# Mutating a nanobody against aminoglycoside N(6')-acetyltransferase type 1

Target sequence: MDGITKDSIKTAKLMKQLWPQLTDKEAIDEVKRYTNGKNTAIFTEVENDTIVGLALCSLRFDYVEGCKYSPVGFLEGIIVDEEYRLKDIAKNLCTKCEEWAKNKGCKEFASDCTLTNTNSIRFHLNIGFQEANRIIHFKKKL

Starting nanobody (VHH) sequence: EVQLVESGGGVVQPGGSLRLSCVASRIALSIYPMAWYRQTPGNQRDWLATILRHGSTYYADSVKGRFTVSRDNAKNTVYLQMNSLRPEDTALYYCRDSISDYWGQGTLVTVSS

Structure prediction before any mutation:
């Protein structure tokens, strides 16, 4: 059975921008996992019949830095096509994730990003996230 | 579908050690935190340990200092090294990524004198 649709292919293409290490098949499978999971959700924005943005969210029951309740609603990823990068699209997608988590009974909504992703840091702060922690990893080759 | 398969359980005496393995069927293991849980009959599952995608680890107080979580992304495998085992560590042990919906079969650890 072919489980691939045009919408799934376009959504998977955006997901690969978020996680470039995914193959086409892995991205399609991940779209299906978010779509079909009871503790996950995916939201998309459409402009002119084209999917231009997505947000991925989940309920996390294990450790989440800075949170004290369980489960925690978590923004797993958010990406908007560079031609459509307006604050309102990403904000609207995140709001949908927040409402989804609230309807699932969450009292907290969390996210993370890399320290070098200054646009993501600014975005999170602008839409009401508070910085919980920063982690610097060190390694030494022997 | 994504599968996480636990193994490495067995029977061990108090004070002994075991290493549990959790093998993922998908390459996306490095995207999500991974966590270990355990469950005794009639009780809900207890969180034990989490390893973040960058390698930071966190532990429940009940196992801190005795259990160590690690991952090998090249093998799509997460490990739980359990040392100084006690009878109260007897349980089914499960692993999950942070967005898993369902529990697998787990791997049974029995610590008996």

The site on the acetyltransferase included a helical stretch (Glu26, Glu30, Arg33, Tyr34), strand residues such as Ser58, Arg60 and Glu76, and loops carrying Trp19, Leu22, Asp62, Tyr63, Asp112 and His137. The binder met it with its three variable loops, CDR1 to CDR3, and part of its framework. Numbering is sequential along each chain and follows no antibody scheme.

All structures and binding outcomes here were computed, not measured. Each variant was made from the best design so far, called the template, and compared with it.

## CDR2 and CDR3 along the strands and loops

The first variant changed the binder's histidine 54 to tyrosine. His54 had rested against the target's His137 and made a backbone hydrogen bond with it. With this mutation applied, predicted binding was greatly reduced, and the template was kept. The variant could not be placed reliably on the target, so it was only a guess that the larger ring fitted poorly in these surroundings.

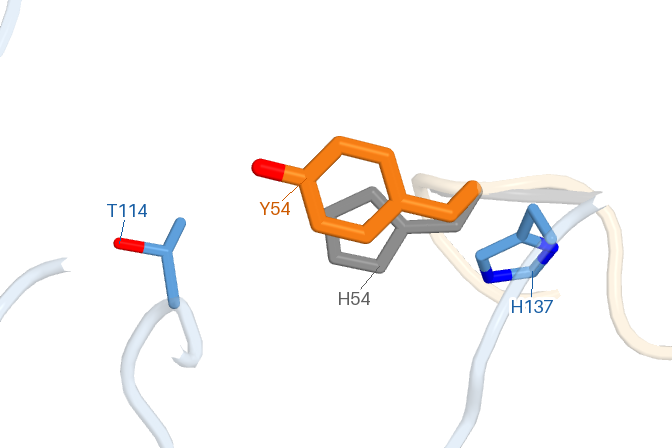
Histidine 54 to tyrosine, overlaid on the template's pose near target Thr114 and His137, with the old side chain gray, the new one orange and target residues blue. Only one of the repeated predictions is pictured each time, with dashes for its possible hydrogen bonds; the discussion ignores those that don't recur across predictions.

The next variant combined arginine 26 to lysine with isoleucine 99 to phenylalanine. Arg26 had no steady partner, whereas Ile99 sat among the target's Arg33, Tyr34, Thr40, Ser58 and Glu76. Taken together, the mutations appeared to strongly disfavor modelled binding and were dropped. No dependable pose emerged. A rigid ring may have overfilled the space around position 99, though neither mutation was tested alone.

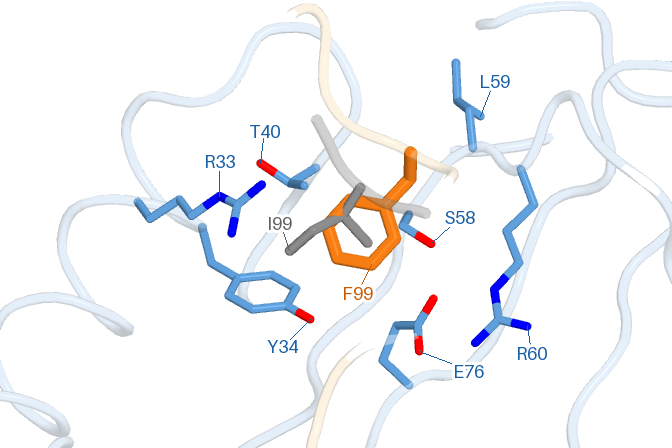
Isoleucine 99 to phenylalanine among target Arg33, Tyr34, Thr40, Ser58 and Glu76.

Serine 98 to valine altered a CDR3 residue that lay against the target's Arg60. The predicted consequence was much weaker binding, so serine stayed. The binder's placement became uncertain, perhaps because valine added a branch and removed a hydroxyl next to charged target residues.

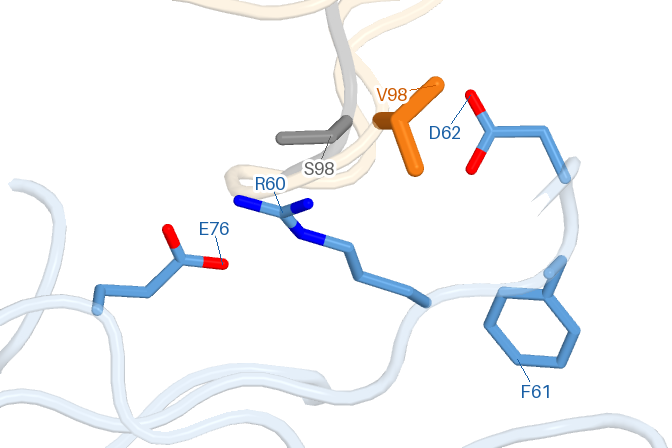
Serine 98 to valine, overlaid on the template's pose near target Arg60, Asp62 and Glu76.

Arginine 53 to glutamate came with serine 98 to proline. In CDR2, Arg53 had formed a salt bridge with the target's Asp112 while lying near the like-charged Arg60, which Ser98 also touched. This variant was predicted to be a far worse binder than the template and was discarded. It had no reliable pose. Glutamate could have repelled Asp112, and proline could have distorted CDR3.

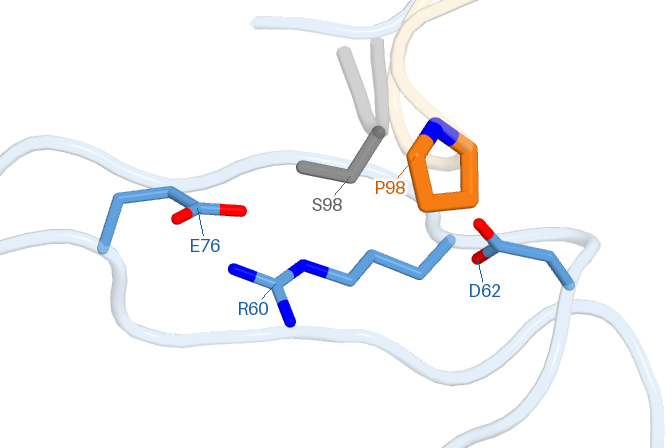
Serine 98 to proline, overlaid on the template's pose beside target Arg60, Asp62 and Glu76.

Another variant paired arginine 53 to asparagine with aspartate 101 to serine. Arg53 had bridged to target Asp112, while Asp101 had touched target Gly37 and Lys38, hydrogen bonding to the latter's backbone. With both applied, binding was expected to fall sharply, and neither was kept. The complex was too uncertain to read, but the shorter, neutral side chains may have fallen short of those partners.

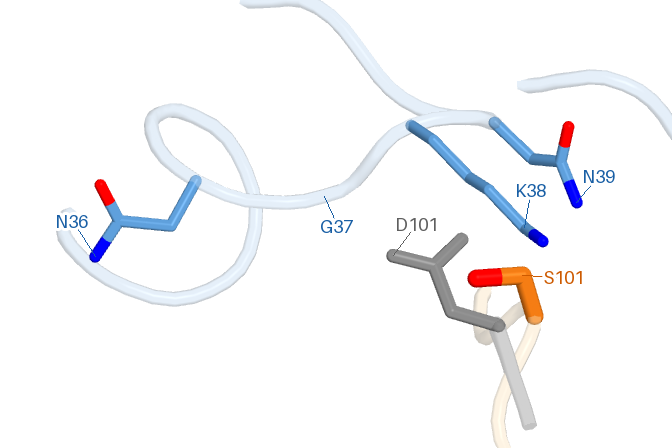
Aspartate 101 to serine, overlaid on the template's pose by target Gly37 and Lys38.

Serine 98 to arginine again replaced the binder's small residue beside target Arg60. Taken on its own, it appeared to strongly disfavor predicted binding and was set aside. No contacts could be trusted, although both bulk and a positive charge near Arg60 were plausible causes.

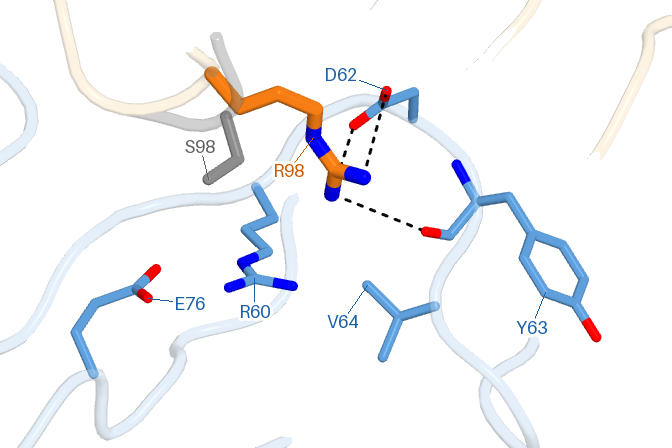
Serine 98 to arginine with target Arg60, Asp62, Tyr63 and Glu76.

## Around the target's Arg60 and Asp62

In CDR1, proline 33 to phenylalanine changed another residue that leaned on target Arg60. The computed consequence was greatly weakened binding, and proline remained. The variant found no settled position. Proline may have shaped the loop, or the space may have been too small for phenylalanine.

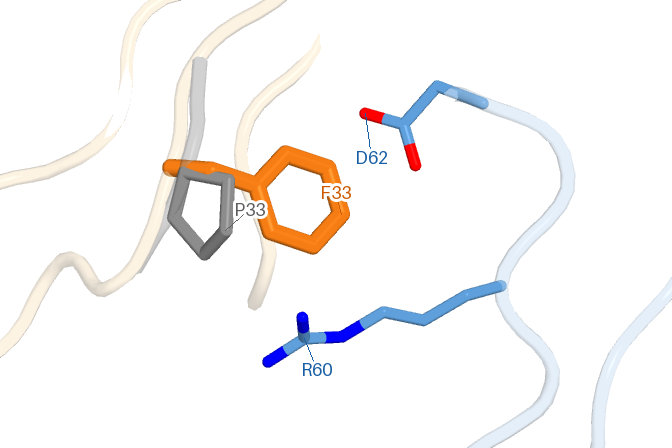
Proline 33 to phenylalanine, overlaid on the template's pose near target Arg60 and Asp62.

Threonine 50 to leucine was made alongside serine 100 to isoleucine. Thr50 had only grazed the target's Asp62 and Tyr63, and Ser100 its Arg33 and Asn39. The variant was modelled as a far worse binder than the template and went no further. No clear pose explained this, though both mutations put larger hydrophobic groups near polar target residues.

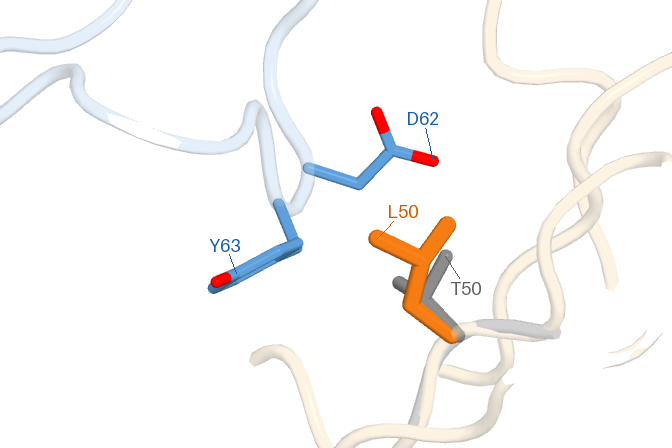
Threonine 50 to leucine, overlaid on the template's pose by target Asp62 and Tyr63.

Proline 33 to valine and arginine 53 to tyrosine changed binder residues near target Arg60, the second also paired with target Asp112. With these applied, predicted binding was heavily reduced, and the template stood. The pose was doubtful. Altered CDR1 shape or the missing positive charge could each have contributed.

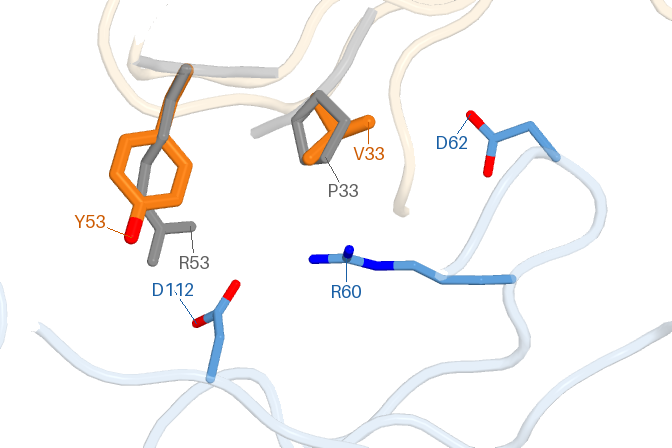
Arginine 53 to tyrosine and proline 33 to valine, overlaid on the template's pose with target Arg60, Asp62 and Asp112.

Isoleucine 27 to methionine accompanied a repeat of serine 98 to arginine. Ile27 had brushed target Glu26, and Ser98 had met target Arg60. As a pair, they appeared to strongly disfavor computed binding and were dropped. Again no pose was dependable. Since Arg98 alone had fared similarly, it was probably enough to explain the loss.

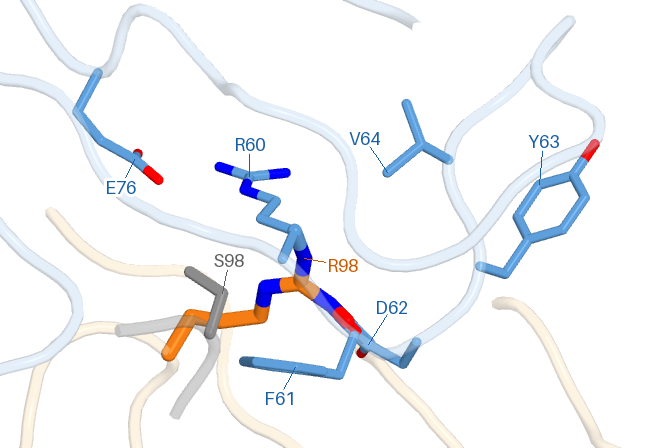
Serine 98 to arginine near target Arg60, Phe61, Asp62 and Tyr63.

Arginine 53 to lysine kept the binder's positive charge between the target's Asp112 and Arg60. The predicted consequence was strengthened binding, and this variant became the template. Lys53 retained the salt bridge to Asp112 without the close approach to Arg60, and binder Ile31 gained contact with target Gln21. The smaller charged group likely eased repulsion in this pose while preserving the attraction.

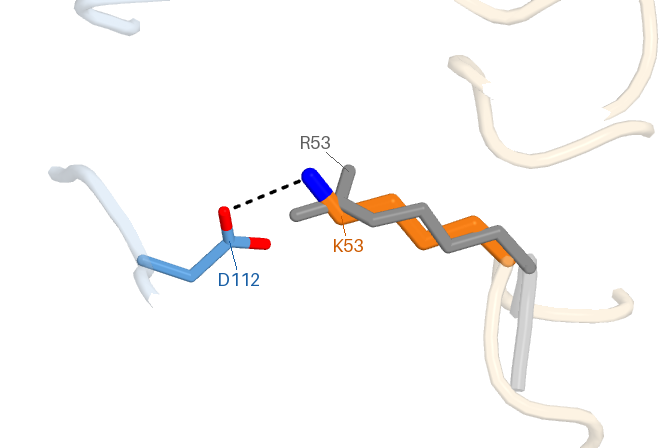
Arginine 53 to lysine beside target Asp112.

## The helical face and neighboring loops

Alanine 28 to threonine was combined with tyrosine 32 to lysine in CDR1. Ala28 had lightly touched target Leu22. Tyr32 had hydrogen bonded to the target's Glu30 and Tyr34 and lain against both, as well as Glu76. The variant was predicted to be a much worse binder than the template and was rejected. It gave no trustworthy pose. Lysine's charge might have suited the glutamates, but it probably could not replace the ring and hydroxyl. A contribution from Thr28 remained possible.

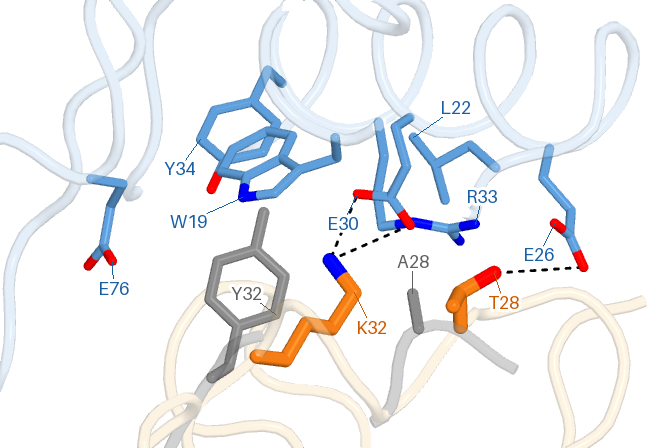
Tyrosine 32 to lysine and alanine 28 to threonine with target Leu22, Glu30, Tyr34 and Glu76.

Isoleucine 99 to valine shortened the CDR3 side chain surrounded by target Arg33, Tyr34, Thr40, Ser58 and Glu76. With it applied, modelled binding was enhanced, and Val99 joined Lys53 in the template. Valine touched only Ser58 and Glu76. Binder Arg26 gained a salt bridge to target Glu26, while the binder's Ile31 and Lys53 lost their links to Gln21 and Asp112. The contacts did not clearly explain the gain, but a smaller side chain may have let the loop settle more comfortably.

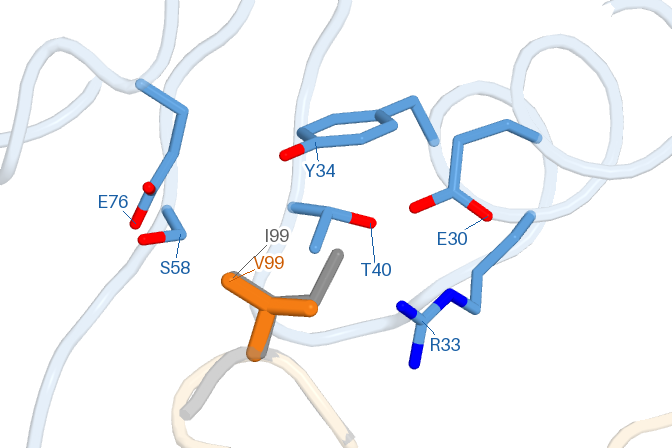
Isoleucine 99 to valine among target Arg33, Tyr34, Thr40, Ser58 and Glu76.

Tyrosine 58 to valine replaced a CDR2 ring that lay on target Tyr63 and hydrogen bonded to target Glu65. Taken on its own, it appeared to disfavor predicted binding, so tyrosine stayed. Valine still reached Tyr63 but lost the hydrogen bond, and binder Trp47 left target Asp62. Among other shifts, binder Arg26 traded target Glu26 for Asp29, near the like-charged Lys25, and binder Lys53 regained Asp112. Tyrosine's reach and hydroxyl probably helped hold this edge in place.

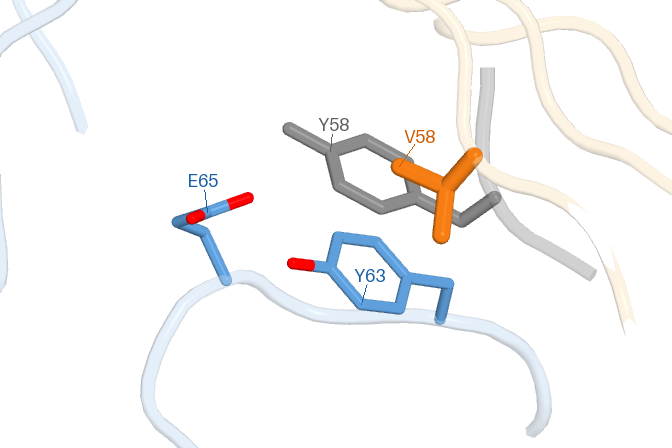
Tyrosine 58 to valine beside target Tyr63 and Glu65.

Alanine 28 to valine came with serine 100 to glutamine. In this template Ala28 had no steady partner, and Ser100 only skimmed target Arg33. The computed consequence was stronger binding, and both were carried forward. The pose shifted, with Val28 against the target's Leu22 and Glu26 and Gln100 against its Arg33. Binder Arg26 and Ile27 moved from Glu26 to Arg33, and binder Ile31 reached target Glu30, although Tyr32 lost its hydrogen bond to target Tyr34. Fuller coverage of the helix likely helped, but neither mutation could be credited alone.

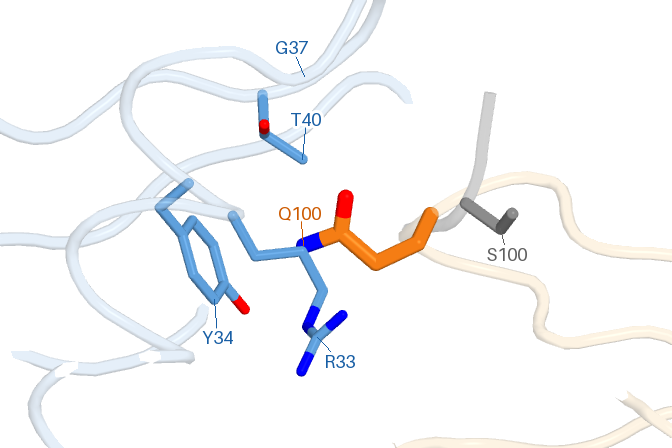
Serine 100 to glutamine with target Arg33, Tyr34, Gly37 and Thr40.

## The target's Asp112 and His137 loops

Serine 56 to glutamine was paired with serine 98 to isoleucine. Ser56 had hydrogen bonded to target His137, and Ser98 by now to target Asp62. The variant was expected to be a far worse binder than the template and was not kept. Gln56 touched His137 without the hydrogen bond, Ile98 only grazed target Arg60, and binder Val99 lost the contact it had acquired with Arg60. Every variant that replaced Ser98 had fared badly, suggesting a need for a small polar residue there, though Gln56 may have added to the loss.

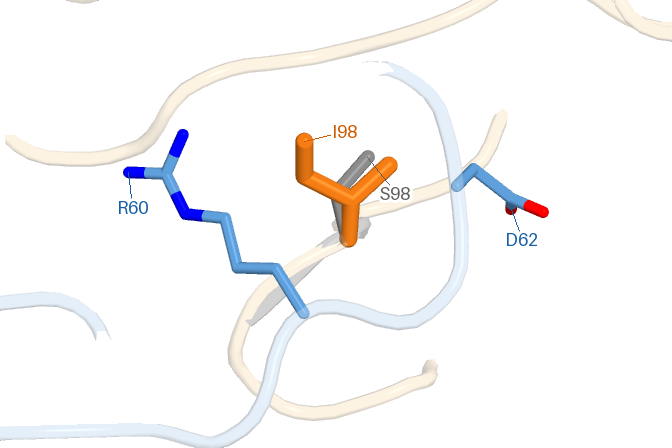
Serine 98 to isoleucine near target Arg60 and Asp62.

Leucine 52 to asparagine was combined with histidine 54 to tyrosine. Leu52 had just reached target Asp112, and His54 now rested on target Thr114. With both applied, predicted binding was enhanced, and the variant became the template. Asn52 hydrogen bonded to Asp112, and Tyr54 lay across the target's Asp112, Cys113 and Thr114. Binder Lys53 recovered its salt bridge to Asp112 despite nearing Arg60, and binder Tyr32 settled against target Tyr34. Tyr54 alone had been strongly unfavorable in the starting design, so its fit here probably depended on Asn52, the intervening mutations and shifted pose, or both.

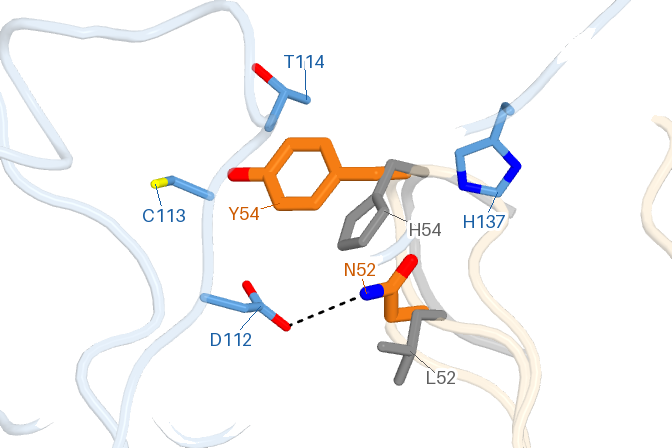
Histidine 54 to tyrosine and leucine 52 to asparagine with target Asp112, Cys113, Thr114 and His137.

## The whole interface

The best design carried Val28, Asn52, Lys53, Tyr54, Val99 and Gln100. It was predicted to bind far better than the starting nanobody, with a confidently modelled interface.

Final sequence: EVQLVESGGGVVQPGGSLRLSCVASRIVLSIYPMAWYRQTPGNQRDWLATINKYGSTYYADSVKGRFTVSRDNAKNTVYLQMNSLRPEDTALYYCRDSVQDYWGQGTLVTVSS

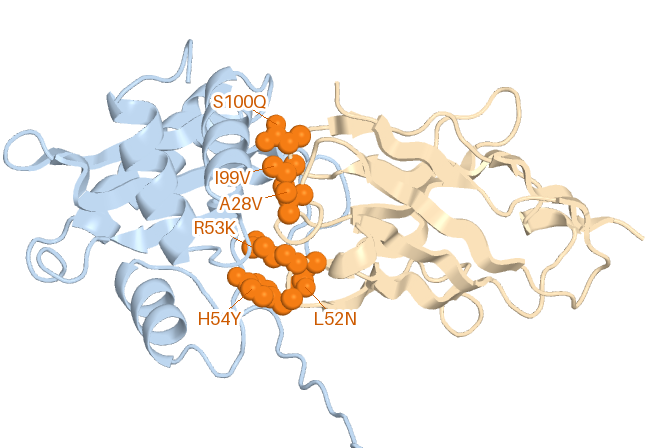
The final complex, with the target pale blue, the binder pale orange and side chains that differ from the start as orange spheres.

Along the target's helix and its neighboring Trp19 and Leu22, the predictions favored aliphatic side chains at binder positions 27, 28 and 31, with Tyr32 bonding to target Glu30 and Gln100 lying against target Arg33. Near the target's Arg60 and Asp62 they favored compact binder residues: Pro33, a hydrogen-bonding Ser98 and a small hydrophobic Val99, with Arg96 supplying a salt bridge to Asp62. In CDR2 they favored polar Asn52 and aromatic Tyr54 together against target Asp112, a lysine at 53 bridging to target Glu76 and Asp112, and Tyr58 reaching target Tyr63 and Glu65.

The predictions disfavored replacing the binder's Ser98 or Pro33 and shortening Tyr58 to valine. Removing the positive charge at 53, losing the ring at 32, placing a ring at 99 and making 50 and 100 hydrophobic also looked worth avoiding, though that evidence came only from paired mutations.